Researcher: The target is a gamma-butyrobetaine hydroxylase-like N-terminal domain-containing protein from Planctomycetota: MSPQPAGLSLPSPDRLQIDWSDGMRRQYPIKQLREACPCATCREKHSQPAKPADLRSLKILTNEELQPLRIVKMQPLGNYAYNIAFSDGHDTGIFTLELLRELGEQVAS

The starting binder is a nanobody, numbered sequentially along its chain: QVQLVESGGGLVQAGGSLRLSCAASGFSGKVWRMEWYRQAPGKEREGVAYIDDGGHGTRYADSVKGRFTISRDNAKNTVYLQMNSLKPEDTAVYYCNVESISVETGLNWYWGQGTQVTVSA

Predicted complex (target, then binder):
Amino acid sequence: MSPQPAGLSLPSPDRLQIDWSDGMRRQYPIKQLREACPCATCREKHSQPAKPADLRSLKILTNEELQPLRIVKMQPLGNYAYNIAFSDGHDTGIFTLELLRELGEQVAS
Amino acid sequence: QVQLVESGGGLVQAGGSLRLSCAASGFSGKVWRMEWYRQAPGKEREGVAYIDDGGHGTRYADSVKGRFTISRDNAKNTVYLQMNSLKPEDTAVYYCNVESISVETGLNWYWGQGTQVTVSA
């Protein structure tokens, strides 16, 4: 049986944490997730998909250019992935659970 | 089901104060972040302030720093916006936004219907 997420949390504004059903705990710098996005969505940024106003508004709230990139939506796709949207408007990233077990840093419980 | 109820808007003279409230209910996950946005006539919706449930704290748009204070009552799942030294430029519909997180539903955003704030000269 493949490990599944058993807990989600945001321990800091710039880090996601997933606690897995096999006891593994991993933290992900949100910048790493954005850079590791596995989709063709960087190419889709040029086509400008319809954006929720809240994604754009969040970007305005971080008007200081030093504010960390943030996750603004994270939706489960079946039992195999999350669709993760970021505060820079990138919203079509599909992160499989397999990929999420490879990224980030394992942390102590 | 998720419900957000804003209240506390109204008409006020410049220099005055208002306190907005937004009560959140019906979440199946943890309420992680609560925020205020506003939209003036003919303008795009903009962020005003946010507050998280943990150690991140608060942030404000530059246009409201020092005048507005966001706070939160976790027992009531309610976020407040204390607005002092109000200016006509603060006239807008103010929207509450809540983020929730759970393994079953992921991270999600919910919006209230808005409350009108009008600041007269």

Where do they meet?

Modeller: Mostly along the target's strands. In the binder's CDR3, Ile101 rests on target Leu8 and Ser9, Val103 on Pro5, Ala6 and Gly7, and Trp109 on Val72. Binder Leu107 lies against Leu10, Ile71 and Met74, with a backbone-to-backbone hydrogen bond to Met74. In CDR1, Trp32 meets target Leu10, and Arg33 sits near the like-charged target Arg70. All structures and outcomes here are model predictions, plausible but untested by experiment.

Researcher: What does G47W+V103I+L107F do?

Modeller: It is predicted to weaken binding. Framework Gly47 has no stable contact to lose, but Val103 and Leu107 both sit on the target. With all three enlarged, the model cannot place the binder reliably. Crowding is possible, though no single swap can be blamed.

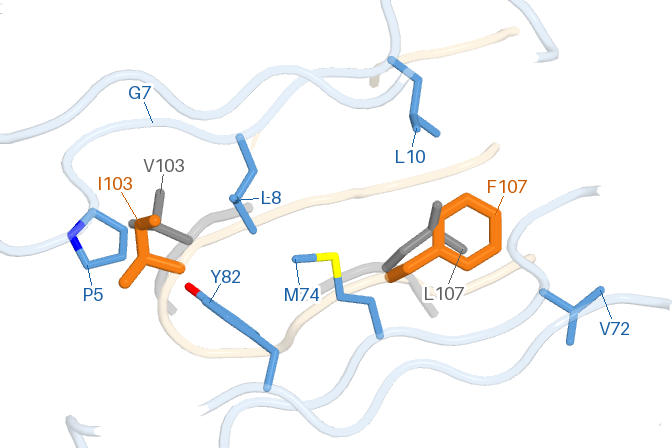
L107F and V103I near target Pro5, Leu10 and Met74, with old side chains gray, new ones orange and target residues blue. Throughout, dashed lines are the polar contacts of just the one model drawn; the text counts only contacts that most of the models share.

Researcher: And L107Q alone?

Modeller: That mutant is predicted to bind more weakly, with no dependable docking. Leucine covers target Leu10, Ile71 and Met74, and a polar amide probably suits that greasy patch poorly.

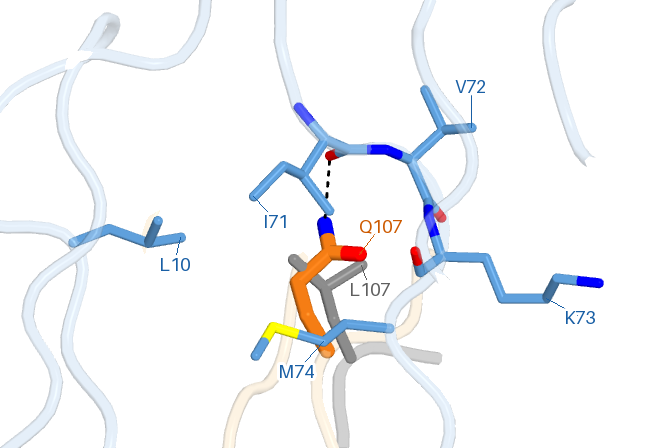
L107Q beside target Leu10, Ile71 and Met74.

Researcher: What about S102V+E104M+L107D?

Modeller: It is expected to hurt. Binder Ser102 and Glu104 only graze target Leu8 and Pro76, respectively, while aspartate brings a charge to Leu107's hydrophobic seat. That is the likeliest reason the binder's position becomes uncertain, though the swaps are not separated.

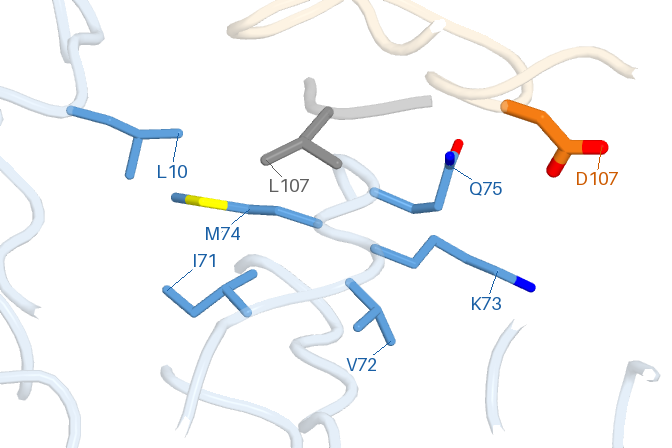
L107D, laid onto the earlier design's pose, near target Leu10, Ile71 and Met74.

Researcher: How does G106I+L107Q+N108S fare?

Modeller: Binding is predicted to weaken, and no clear arrangement emerges. Binder Gly106 skims target Leu8, Met74 and Pro76, and Asn108 skims Gln75. Since L107Q is unfavorable by itself, this says little about its neighbors.

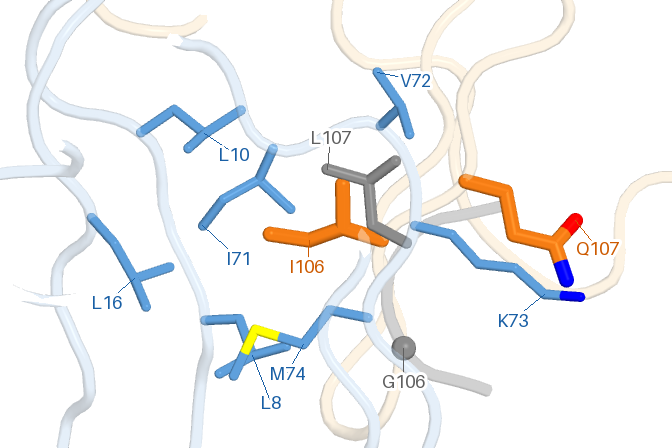
G106I and L107Q near target Leu8, Leu10 and Met74.

Researcher: Suppose the only swap is G106S.

Modeller: It is predicted to impair binding. Even this small side chain leaves the docking unresolved. Glycine may allow a close approach to target Leu8, Met74 and Pro76, or a backbone bend that other residues resist.

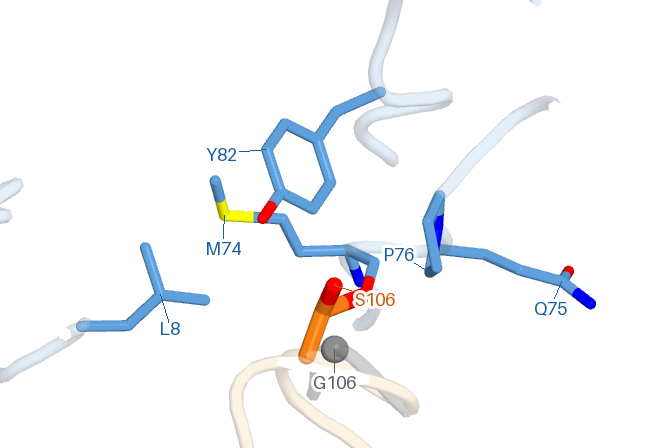
G106S among target Leu8, Met74 and Pro76.

Researcher: What happens with E99H+L107I+N108W?

Modeller: This mutant is predicted to bind much more tightly and becomes the incumbent. Binder Glu99 has no lasting contact, whereas His99 leans on target Leu10 and hydrogen-bonds to the Ile71 backbone. Ile107 gives up Ile71 but keeps Leu10, Met74 and the backbone bond. Trp108 lies against Lys73 and Gln75, where asparagine merely brushes Gln75; its broad ring can cover the carbon stretches of those side chains.

The binder also shifts: its Arg33 leaves target Arg70 and meets Ser12, while its Val103 loses Pro5. Added packing and relieved repulsion may both contribute, so the credit stays with the trio.

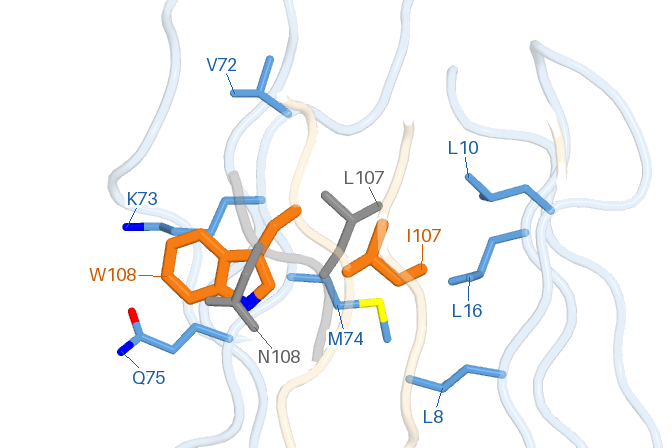
L107I and N108W near target Leu10, Lys73, Met74 and Gln75.

Researcher: On that incumbent, what does T105V do?

Modeller: It is expected to hurt. Binder Thr105 lightly touches target Met74 and Pro76. Valine adds a faint contact with Gln75, and binder Val103 regains Pro5, so the contacts do not explain the loss.

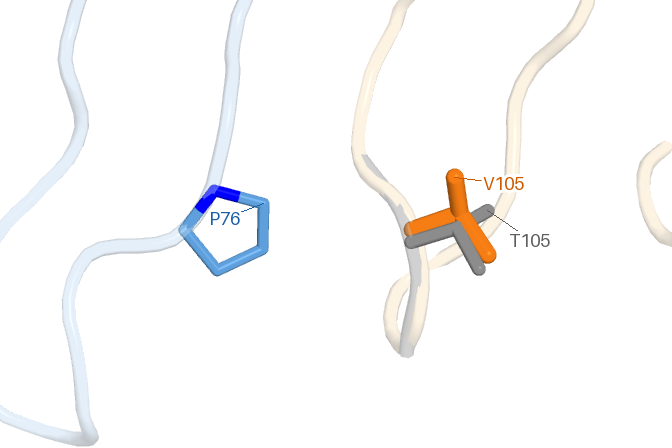
T105V beside target Pro76.

Researcher: And E104V?

Modeller: Predicted binding is essentially unchanged, so the incumbent stays. Either side chain only grazes target Pro76, suggesting that the charge here matters little.

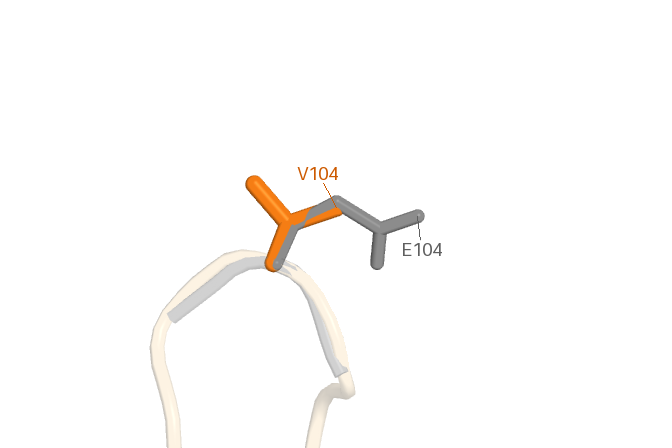
E104V, with no target residue close enough to be drawn.

Researcher: What about E46I+G47D+Y50K?

Modeller: It is predicted to weaken binding greatly, leaving no trustworthy complex. Framework Glu46 and Gly47 just reach target Gln67, and CDR2 Tyr50 rests on Pro13. Lysine might be repelled by nearby target Arg70, but the framework swaps could equally be responsible.

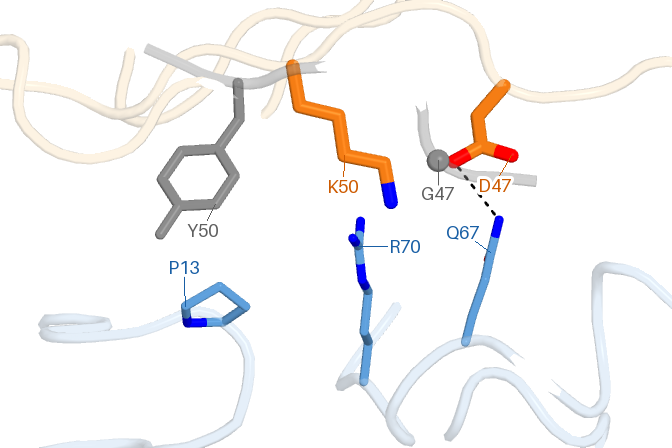
Y50K and G47D near target Pro13, Gln67 and Arg70.

Researcher: How about Y50T+I101L+W109R?

Modeller: That mutant is predicted to bind far more weakly, and its placement is uncertain. Besides Tyr50 on target Pro13, it alters Ile101, which spans target Leu8, Ser9 and Leu10, and Trp109, which covers Arg70 and Val72 and pairs backbones with Val72. Trading that ring for a positive charge beside Arg70 looks costly, but the swap is not isolated.

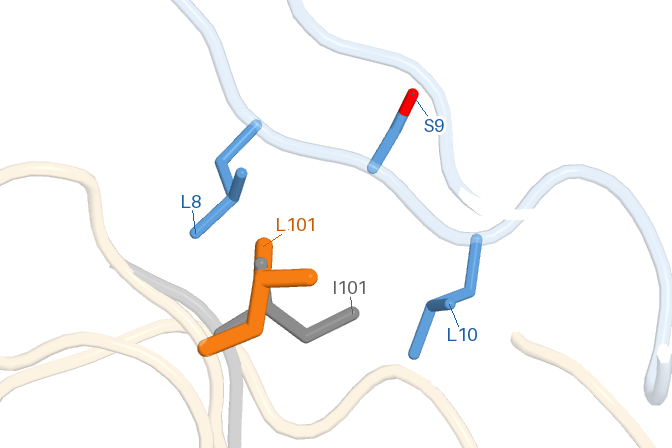
I101L against target Leu8, Ser9 and Leu10.

Researcher: What comes of Y50W+V103Y+W108D?

Modeller: It is expected to hurt badly, despite some attractive contacts. Binder Tyr103 adds target Pro5 to Ala6 and Gly7, and its backbone hydrogen-bonds to target Tyr82. Asp108 forms a salt bridge with Lys73. However, tryptophan's cover over Lys73 and Gln75 is gone, and Trp50 fails to hold Pro13. The new polar bonds may not repay that lost packing.

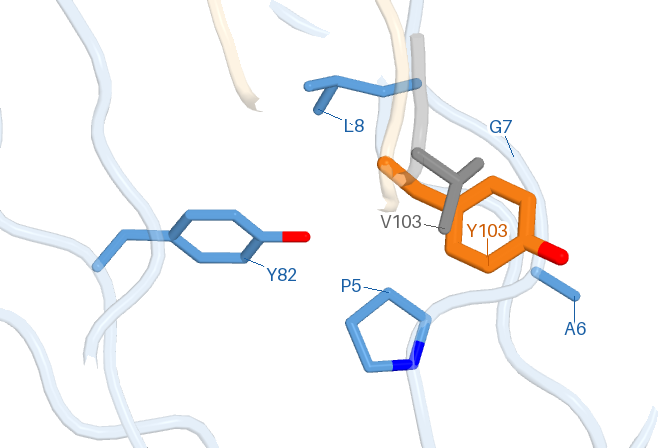
V103Y near target Pro5, Ala6, Gly7 and Tyr82.

Researcher: And G54D, in CDR2?

Modeller: It is predicted to improve binding and is carried into the incumbent. Neither glycine nor aspartate makes steady contact with the target, so the contacts leave this gain unexplained.

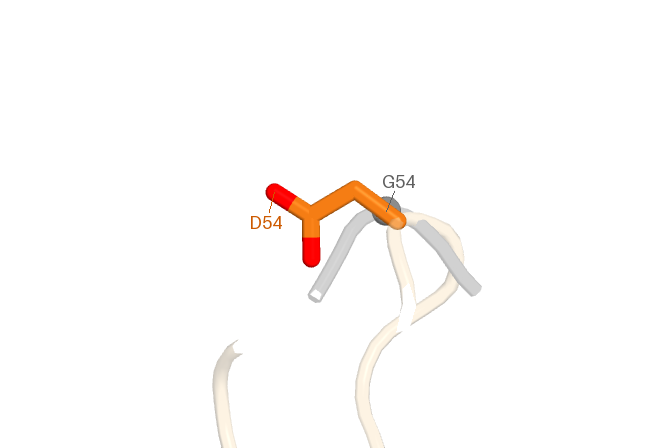
G54D, with no target residue within drawing range.

Researcher: What does G106P do?

Modeller: It is predicted to impair binding severely. Glycine's light touches on target Leu8, Met74 and Pro76 give way to an unresolved complex. Proline restricts the backbone and adds bulk, so, as with serine, the loop probably misses glycine's flexibility or smallness.

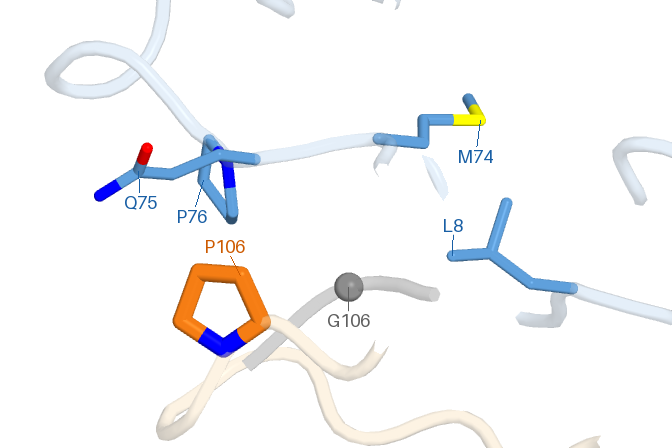
G106P, laid onto the earlier design's pose, near target Leu8, Met74 and Pro76.

Researcher: What about Y50L+S102R+V103I?

Modeller: This is predicted to strengthen binding, and all three swaps join the incumbent. Binder Ile103 extends valine's footprint from target Ala6 and Gly7 to Pro5 and Leu8, plausibly because its extra carbon reaches more nonpolar surface. Arg102, like serine, only skims Leu8. Leu50 trades tyrosine's firm contact with Pro13 for light ones with Pro13 and Arg70. This mutant alone cannot apportion the gain.

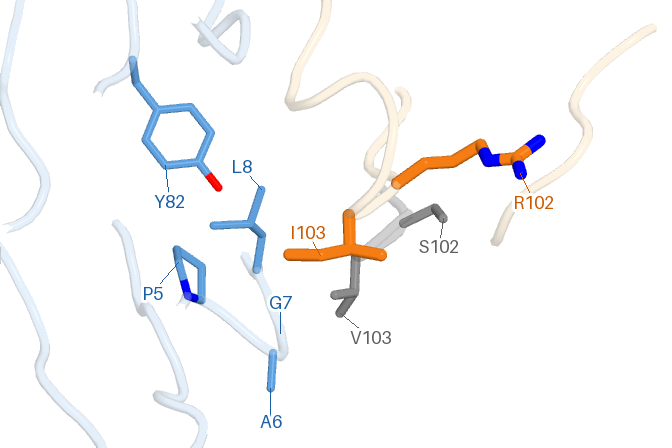
V103I and S102R near target Pro5, Ala6, Gly7 and Leu8, with the old binder laid onto the new pose.

Researcher: How does T105V fare in this background?

Modeller: Here it is expected to hurt greatly. Binder Thr105 brushes target Met74, Gln75 and Pro76, and with valine the model finds no convincing fit. The two are similar in shape, so both losses suggest a role for the hydroxyl, perhaps in shaping or solvating the loop.

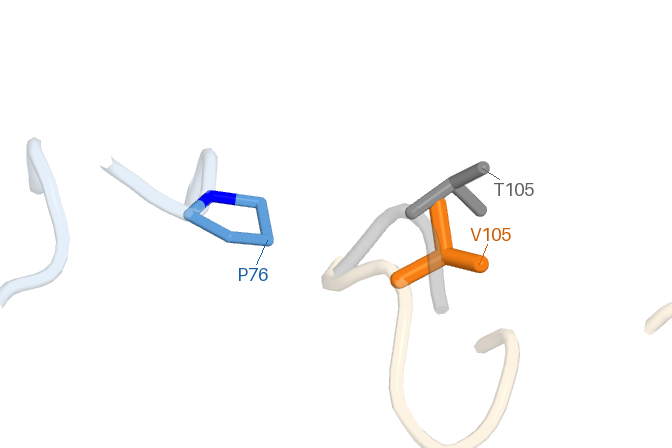
T105V next to target Pro76.

Researcher: And L50Y, restoring the tyrosine?

Modeller: It is predicted to bind more weakly, so Leu50 stays. Tyrosine settles against target Pro13 again, but the light touch on Arg70 disappears and the binder shifts. Firmer local packing may come at the expense of the overall fit.

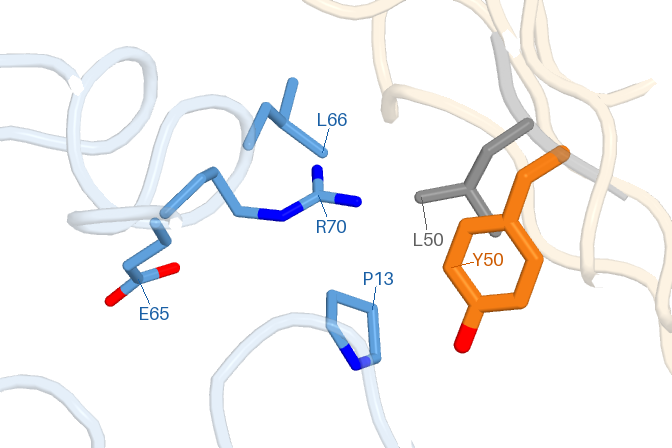
L50Y near target Pro13 and Arg70.

Researcher: Which design is best overall?

Modeller: The one carrying Y50L+G54D+E99H+S102R+V103I+L107I+N108W, predicted to bind far more tightly than the start, with a confidently modelled interface: QVQLVESGGGLVQAGGSLRLSCAASGFSGKVWRMEWYRQAPGKEREGVALIDDDGHGTRYADSVKGRFTISRDNAKNTVYLQMNSLKPEDTAVYYCNVHSIRIETGIWWYWGQGTQVTVSA

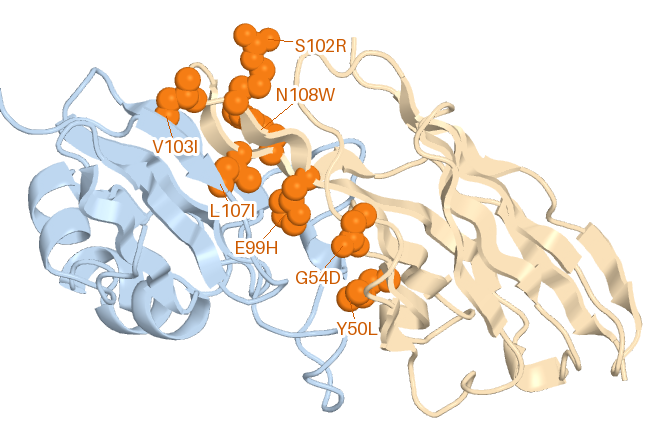
The whole final complex, target pale blue and binder pale orange, with side chains that differ from the start as orange spheres.

Researcher: So what does this target want from a binder?

Modeller: The predictions favor a largely hydrophobic CDR3 laid along the target's strands. Binder Ile101 and Ile103 cover target Pro5 through Leu10, Ile107 meets Leu10 and Met74, Trp108 covers Lys73 and Gln75, and Trp109 covers Arg70 and Val72. Backbone hydrogen bonds run from binder 107 and 109 to target Met74 and Val72, while His99 bonds to the target's Ile71 backbone. Several of these residues arrive together or are never varied alone, so their individual worth is uncertain.

Around that core, binder Glu35 forms a salt bridge with target Arg70, and Arg33 lies on Ser12 and Pro13 while bonding to the Pro11 backbone. Binder Trp32 meets target Ser9, and Tyr37 meets Gln67.

Within the binder, the predictions also favor glycine at 106, threonine at 105, leucine over tyrosine at 50 and, for unclear reasons, aspartate at 54. Position 104 accepts glutamate or valine. They argue against a polar side chain at 107 and, more tentatively, against giving up either CDR3 tryptophan for a charged residue or placing positive charge beside target Arg70.